# Nanobody mutations against a cyanobacterial VOC domain

The target is a VOC domain-containing protein from Cyanobacteriota, possibly a single domain of a longer chain. The site is mostly strand surface, with some adjoining loop.

Target sequence: MSLGCSEAFVAIAAQDWPRAIAFYQALLDQPPRPCLENVYAEFHLPGLRLGIFKPGAQHRAEFAQPAQSAFSLCLEVMDLERAIAHLTQLGHPPTQPIVAASHGREVYAYDPEGNRLILHQGTRAGA

Starting nanobody: EVQLVESGGGVVQPGGSLRLSCVASRIEVRKSVIAWYRQTPGNQRDWLATIVLAGMTFYADSVKGRFTVSRDNAKNTVYLQMNSLRPEDTALYYCRDEYNEYWGQGTLVTVSS

Co-folded model of the target and the binder:
């Protein structure tokens, strides 16, 4: 027996929707498409659609503590120091030092709503 | 090419109901973002309702509580159920594939006493 899932994507709630959109547009150097102002927008990442919606007032408590979630948006980047500089320029610098791991280096950052981003740069060894 | 065909428009009395259909071809509605708009002569198209990939729905304030968008993936069709219709709802109604930016041809709704 299976869920019968035919499609998947990630959606995040944004209490300050305009700020979240501006952040992701600048972070990804990509305008949202589609963009329904103060309602819903999508960004298109390699292999992932990221939806950003403004929650109804009756559901705000459901989304109030994103930083305590086990979920993270993992972003593979070509140059971790450049990515850190970019996030710093956007006002969202990583707060912890780079951590070295067996498959590369990584650091945590947070979007305007407090959702965790993991920036990862893999080793140049192909396999 | 993407094709979107609206139907179900017609003439209805104030307070009445209609259900519009948007049948898609060459795309799958379950993998897209489909919206409904309407247009009166001499005016811009006004956004009304949207259904996204996970089936979440969004509505303009002017129709919230009266209109409902839904989707039947097996029929590759998106619906707009319009209740409590008013004369100001008279317009040409369009569906749009927001992901690929294609418009349907439109279906006319007339609400008259």
């Amino acid at each position: 027996m299976s869920l019968g899932c035919s499609e998947a994507f990630v959606a995040i709630a944004a209490q300050d929707w305009p700020r979240a959109i501006a952040f992701y547009q600048a972070l990804l150097d990509q305008p949202p498409r589609p963009c329904l102002e103060n309602v819903y927008a999508e960004f298109h990442l390699p292999g992932l659609r990221l939806g950003i919606f403004k929650p109804g007032a009756q559901h705000r408590a459901e989304f109030a503590q994103p930083a305590q979630s086990a979920f993270s948006l993992c972003l593979e980047v070509m140059d971790l120091e450049r990515a850190i500089a970019h996030l710093t320029q956007l006002g969202h610098p990583p707060t912890q030092p780079i951590v070295a791991a067996s498959h590369g280096r990584e650091v945590y950052a947070y979007d305007p709503e407090g959702n965790r981003l993991i920036l990862h740069q893999g080793t140049r060894a192909g396999a | 090419e993407v094709q979107l065909v609206e139907s179900g428009g017609g003439v209805v009395q104030p307070g009445g109901s209609l259900r519009l259909s948007c049948v898609a071809s060459r795309i799958e509605v379950r993998k897209s973002v489909i919206a409904w708009y309407r247009q009166t002569p001499g005016n811009q198209r006004d956004w009304l309702a949207t259904i996204v990939l996970a089936g979440m729905t969004f509505y303009a304030d002017s129709v919230k509580g009266r209109f409902t968008v839904s989707r039947d993936n097996a029929k590759n069709t998106v619906y707009l159920q319009m209740n409590s219709l008013r004369p100001e709802d008279t317009a040409l109604y369009y569906c749009r594939d927001e992901y690929n930016e294609y418009w349907g041809q439109g279906t006319l709704v007339t609400v008259s006493s």

Numbering is sequential along each chain. All structures and effects here are computed predictions, plausible but untested by experiment.

Initially, the binder's CDR2 and framework Trp47 cover target Phe9, Leu36, Val39, Tyr40 and Phe53, while CDR3 lies against target Arg33, Pro34, His44 and Arg49. Each round mutates the parent, the best design so far.

## Round 1: Y99D/E101D

With Y99D/E101D, predicted binding deteriorates sharply. Binder Tyr99 starts with a backbone hydrogen bond to target Arg33 and lies against His44 and Arg49; binder Glu101 only grazes Arg33. The variant has no reliable pose, though losing the ring's packing is a plausible cost.

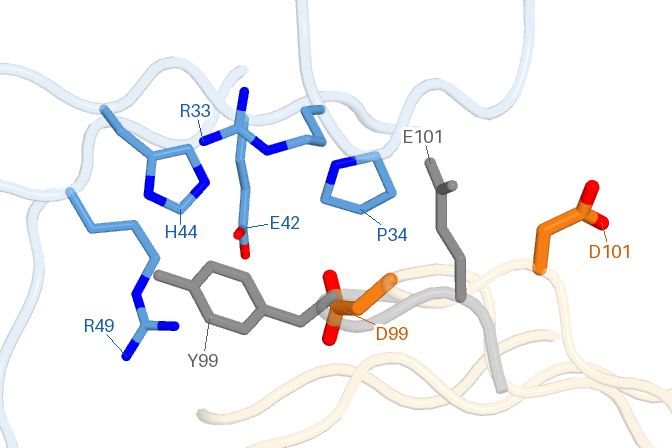
Y99D/E101D near target Arg33, His44 and Arg49, with old side chains gray, new ones orange and target residues blue. Only one of the repeated predictions is pictured each time, with dashes for its possible hydrogen bonds; the description keeps to bonds found in a majority of the models.

## Round 2: T50S

The T50S change decreases the binder's predicted affinity. Binder Thr50 rests on target Leu36, and serine lacks its methyl group. The model cannot place this variant with confidence, but the result suggests that Leu36 needs a nonpolar partner.

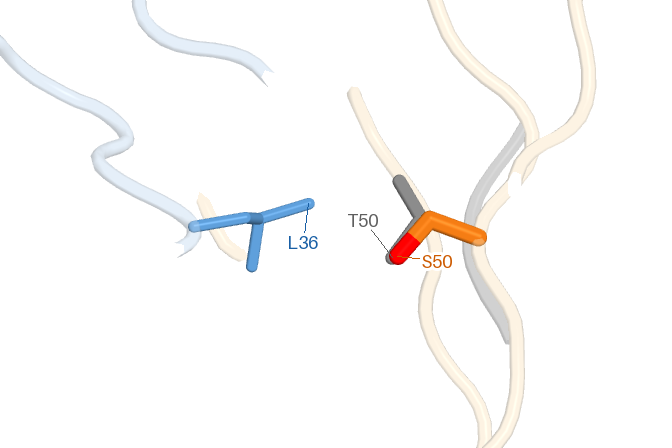
T50S beside target Leu36.

## Round 3: A54V

What A54V produces is essentially unaltered predicted binding. Either side chain touches target Phe9, while the binder loses Arg30's hydrogen bond to target Ser6 and Trp47's contact with Leu36. Valine seems tolerated without benefit, so alanine stays.

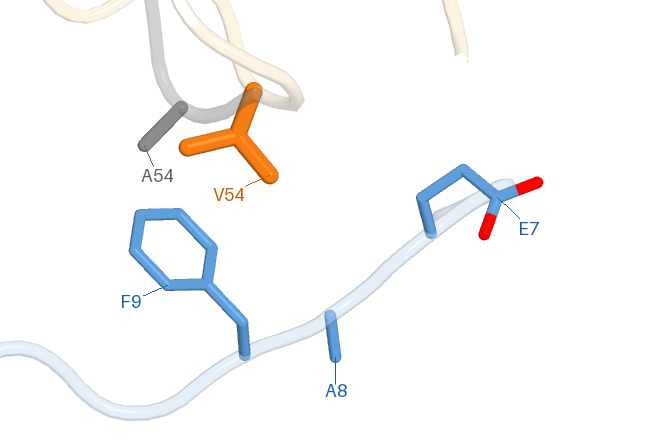
A54V with target Glu7, Ala8 and Phe9.

## Round 4: M56Y

M56Y renders the binder much less sticky in the model. Binder Met56 just brushes target Phe9 and Phe53, and the tyrosine variant yields no dependable pose. A rigid ring may not fit where a flexible chain does.

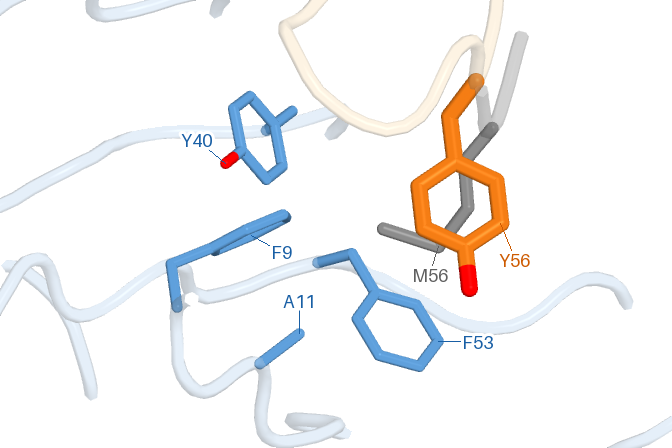
M56Y among target Phe9, Ala11, Tyr40 and Phe53.

## Round 5: T50L

For T50L, computed binding improves, giving a new parent. Leucine keeps threonine's contact with target Leu36 and also reaches Tyr40. Binder Met56 settles onto target Phe9, Glu98 onto Leu36 and Tyr99 onto Arg33, although Arg30's bond to Ser6 goes. Taken with the serine result, this suggests the patch rewards more hydrophobic bulk.

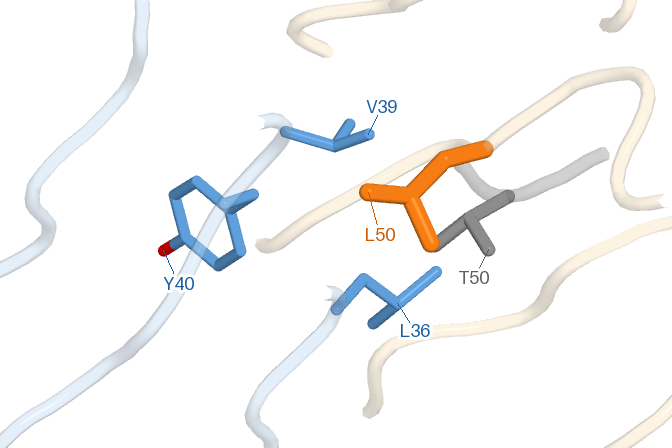
T50L with target Leu36, Val39 and Tyr40.

## Round 6: L53I/Y99M

L53I/Y99M increases predicted affinity, and both mutations carry forward. Binder Ile53 retains leucine's contacts with target Phe9 and Arg49 and adds Glu7. Binder Met99 keeps the backbone bond to target Arg33 and the packing on Arg33, Pro34 and His44, but gives up Tyr99's packing and hydrogen bonds with Glu42 and Arg49. Those bonds appear dispensable, though neither mutation can be credited alone.

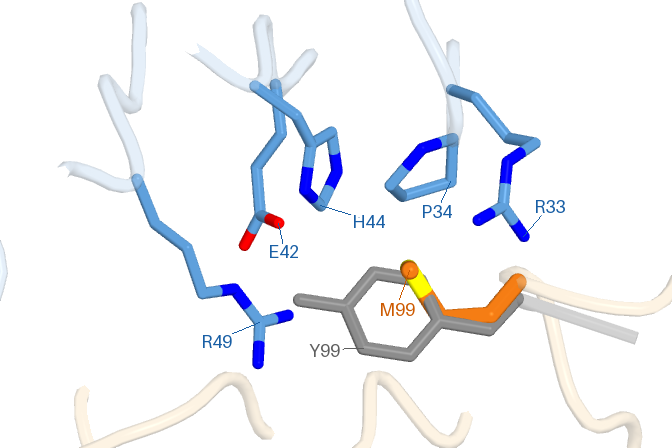
Y99M with target Arg33, Pro34, Glu42, His44 and Arg49.

## Round 7: V52L/I53Y

V52L/I53Y produces weaker predicted binding. Binder Leu52 adds target Phe9 to valine's Tyr40 contact. Binder Tyr53 stays on target Arg49 and hydrogen-bonds to Glu42, but leaves Glu7 and Phe9. The binder also loses the parent's Arg30 salt bridge to Glu7, Lys31 backbone bond to Arg49 and Ala54 contact with Phe9, so the larger residues may be displacing their neighbors.

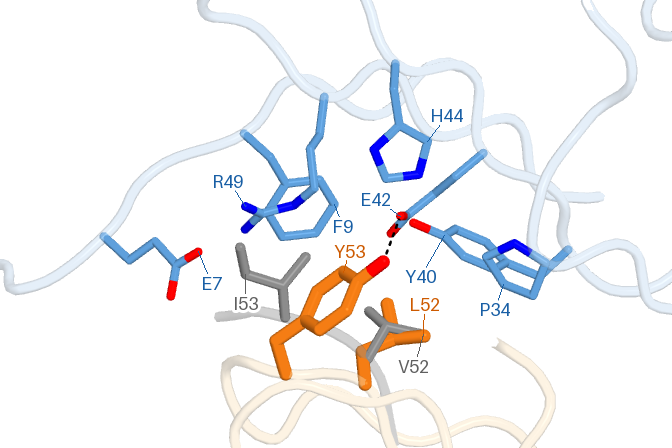
V52L/I53Y with target Glu7, Phe9, Tyr40, Glu42 and Arg49.

## Round 8: I53R/M99R

I53R/M99R leaves the modelled binder far less sticky. Binder Arg53 forms a salt bridge with target Glu7, but abandons Phe9 and sits against the like charge of Arg49. Binder Arg99 keeps the backbone bond and hydrogen-bonds to target His44, while losing methionine's packing on Arg33 and Pro34. Binder Lys31's bond to Arg49 goes too. Repulsion and lost packing probably outweigh the new polar contacts.

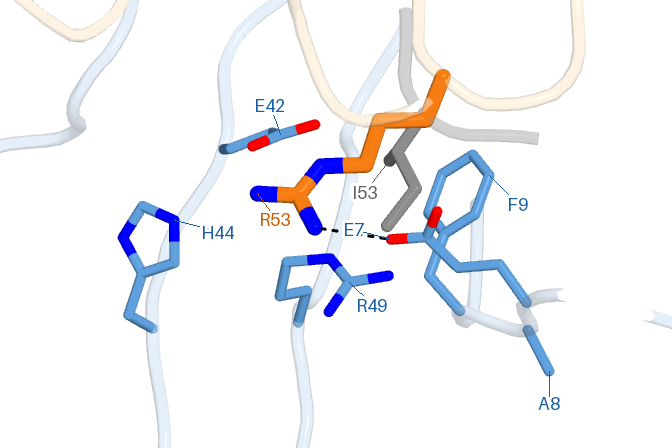
I53R with target Glu7, Phe9, Glu42 and Arg49.

## Round 9: V33A/E98R

With V33A/E98R, predicted binding improves, and the variant becomes the parent. Binder Ala33 touches target Pro34 as valine does. Binder Arg98 trades glutamate's packing on Pro34 and Leu36 for a hydrogen bond to the target's Cys35 backbone. Binder Asn100 gains a hydrogen bond to target Arg33, while Met99 leaves His44. Arginine's long, hydrogen-donating side chain plausibly suits exposed backbone, but its contribution is not separated from alanine's.

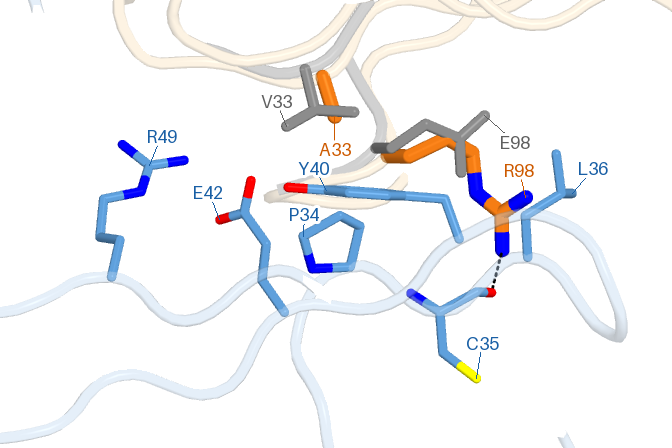
V33A/E98R with target Pro34, Cys35 and Leu36.

## Round 10: M99Y/N100W

The M99Y/N100W change greatly decreases computed affinity. Binder Tyr99 recovers its hydrogen bonds to target Glu42 and Arg49, but loses methionine's packing on Arg33, and Trp100 merely skims Arg33 where asparagine bonds to it. Binder Arg98 gains contact with target Leu36, while Lys31 loses its Arg49 bond. The weakened hold on the two target arginines may be responsible.

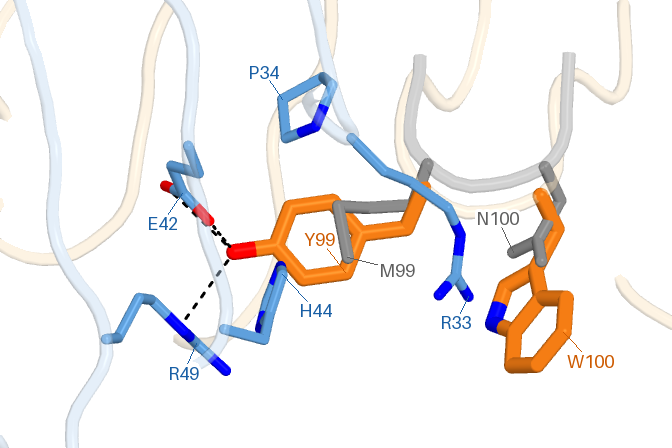
M99Y/N100W with target Arg33, Pro34, Glu42 and Arg49.

## Round 11: I53L/M56T

What I53L/M56T produces is much weaker predicted binding. Binder Leu53 keeps target Phe9 and Arg49 but drops Glu7. Binder Met56 by now spans target Phe9, Ala11 and Phe53, whereas threonine makes no lasting contact and is presumably too short. Binder Leu50 also slips off target Tyr40.

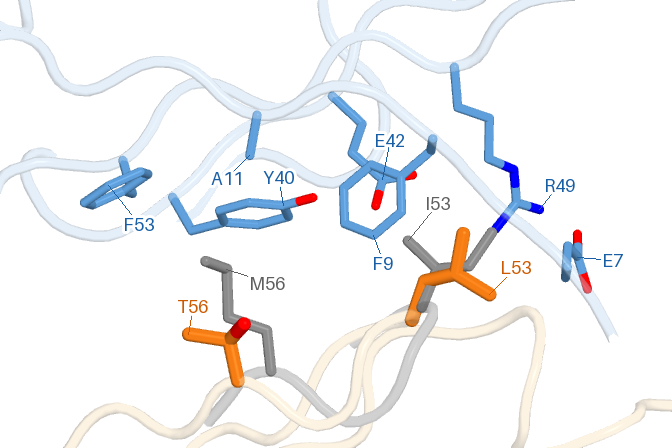
I53L/M56T with target Glu7, Phe9, Ala11, Arg49 and Phe53.

## Round 12: V52N/R98L

V52N/R98L makes the binder far less sticky, as modelled. Binder Asn52 keeps valine's contact with target Tyr40 and adds a hydrogen bond. Binder Leu98 cannot replace arginine's bond to the Cys35 backbone and hardly reaches Pro34 or Leu36. Binder Arg30, Lys31 and Asn100 lose their bonds to target Glu7, Arg49 and Arg33 respectively, which likely outweighs the gain.

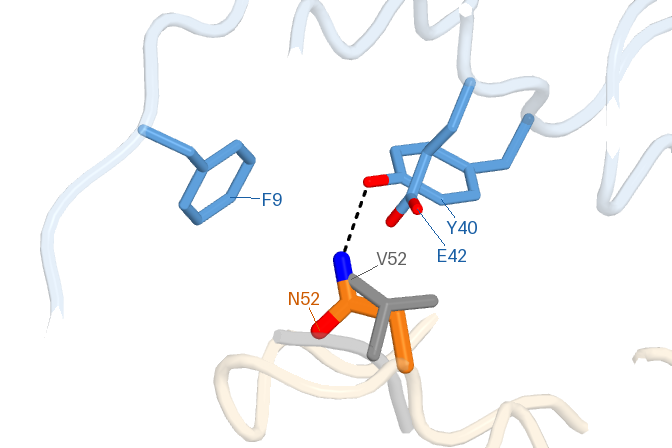
V52N with target Phe9, Tyr40 and Glu42.

## Round 13: A54F/F58Y

For A54F/F58Y, predicted binding deteriorates badly. Binder Phe54 stays on target Phe9 but swaps alanine's Glu7 contact for Ala11. Binder Tyr58 holds target Val39 and Tyr40 but loses Phe53. Binder Ile53 and Met56 also come off Glu7 and Phe53 respectively, suggesting that the added bulk disturbs CDR2's fit.

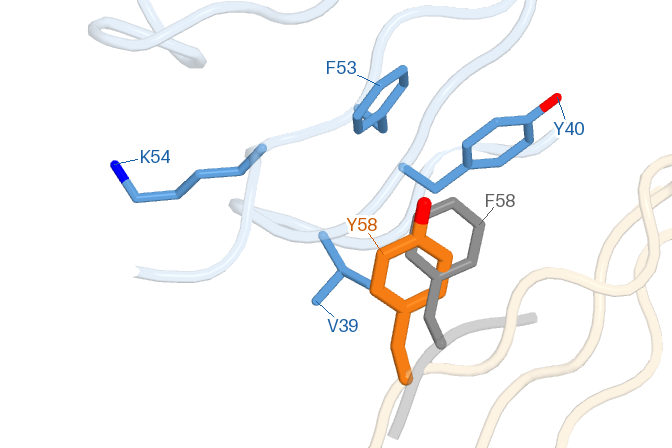
F58Y with target Val39, Tyr40 and Phe53.

## Round 14: M99W

M99W steeply decreases the expected affinity. Tryptophan keeps methionine's contacts with target Arg33 and Pro34 and adds His44, so the local contacts do not explain the drop. Elsewhere, binder Lys31 loses its bond to target Arg49, and Ile53 leaves Glu7 and Phe9. The large ring may shift the other loops.

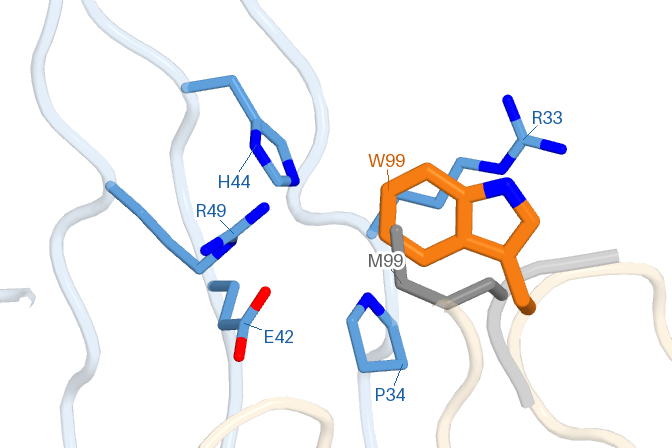
M99W with target Arg33, Pro34, His44 and Arg49.

## Round 15: A54K/R98W

A54K/R98W produces far weaker computed binding. In the parent, binder Ala54 nestles against target Glu7 and Phe9, and Arg98 bonds to the Cys35 backbone. No trustworthy pose emerges for the variant, so crowding by lysine and loss of that bond remain conjectures.

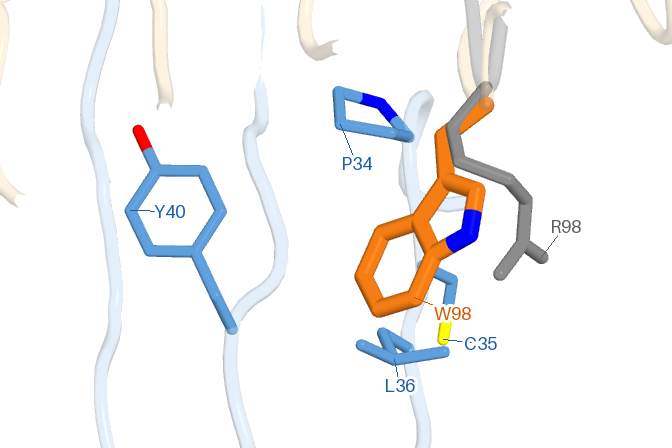
R98W laid onto the parent's pose, with target Pro34, Cys35, Leu36 and Tyr40.

## Round 16: R30Q/I53A

R30Q/I53A renders the binder less sticky in the prediction. Neither new side chain keeps a stable contact: binder Gln30 forfeits the salt bridge to target Glu7, and Ala53 gives up Glu7, Phe9 and Arg49. Binder Lys31's bond to Arg49 disappears as well. Charge and reach both probably matter at this edge.

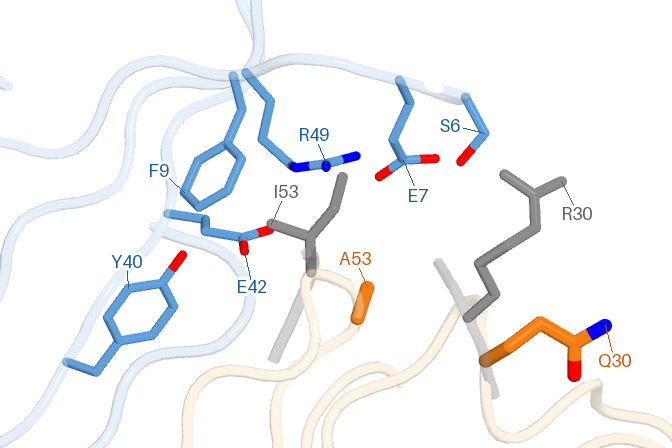
R30Q/I53A with target Glu7, Phe9 and Arg49.

## The best design and what the target wants

The round 9 design, carrying V33A/T50L/L53I/E98R/Y99M, is the best overall. Its interface is confidently modelled, and it is predicted to bind far better than the starting nanobody.

Final sequence: EVQLVESGGGVVQPGGSLRLSCVASRIEVRKSAIAWYRQTPGNQRDWLALIVIAGMTFYADSVKGRFTVSRDNAKNTVYLQMNSLRPEDTALYYCRDRMNEYWGQGTLVTVSS

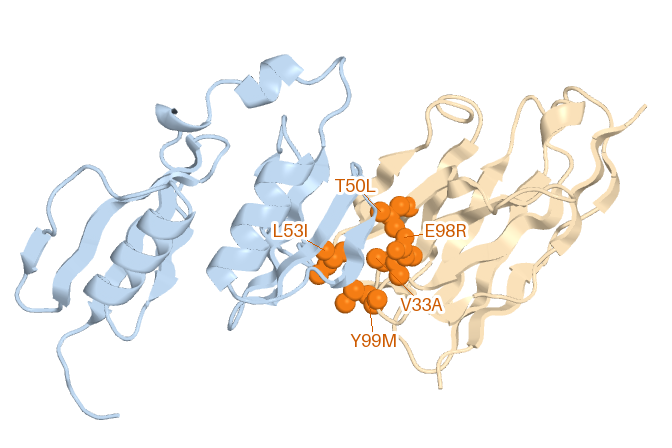
The whole final complex, with the target pale blue, the binder pale orange and side chains that differ from the start as orange spheres.

The predictions favor a well-fitted hydrophobic center. Binder Trp47, Leu50, Val52 and Phe58 cover target Leu36, Val39 and Tyr40, with leucine at 50 the only gain isolated to a single mutation. Around target Phe9, they favor branched Ile53, a small residue at 54 and flexible Met56, which shares target Phe53 with binder Phe58.

At the rim, they favor positive binder Arg30 and Lys31 facing target Glu7, with Lys31's backbone bonded to Arg49. Binder Arg98 and Asn100 supply hydrogen bonds to the target's Cys35 backbone and Arg33, while slender Met99 lies on Arg33 and Pro34, and small Ala33 suffices against Pro34.

The changes to avoid are serine at binder position 50, tyrosine at 56 and tryptophan at 99. On the less certain evidence of paired mutations, so are positive charge beside target Arg49, large residues at binder position 54 and short ones at 53 or 56. A new hydrogen bond or salt bridge is not predicted to pay when it costs the surrounding fit.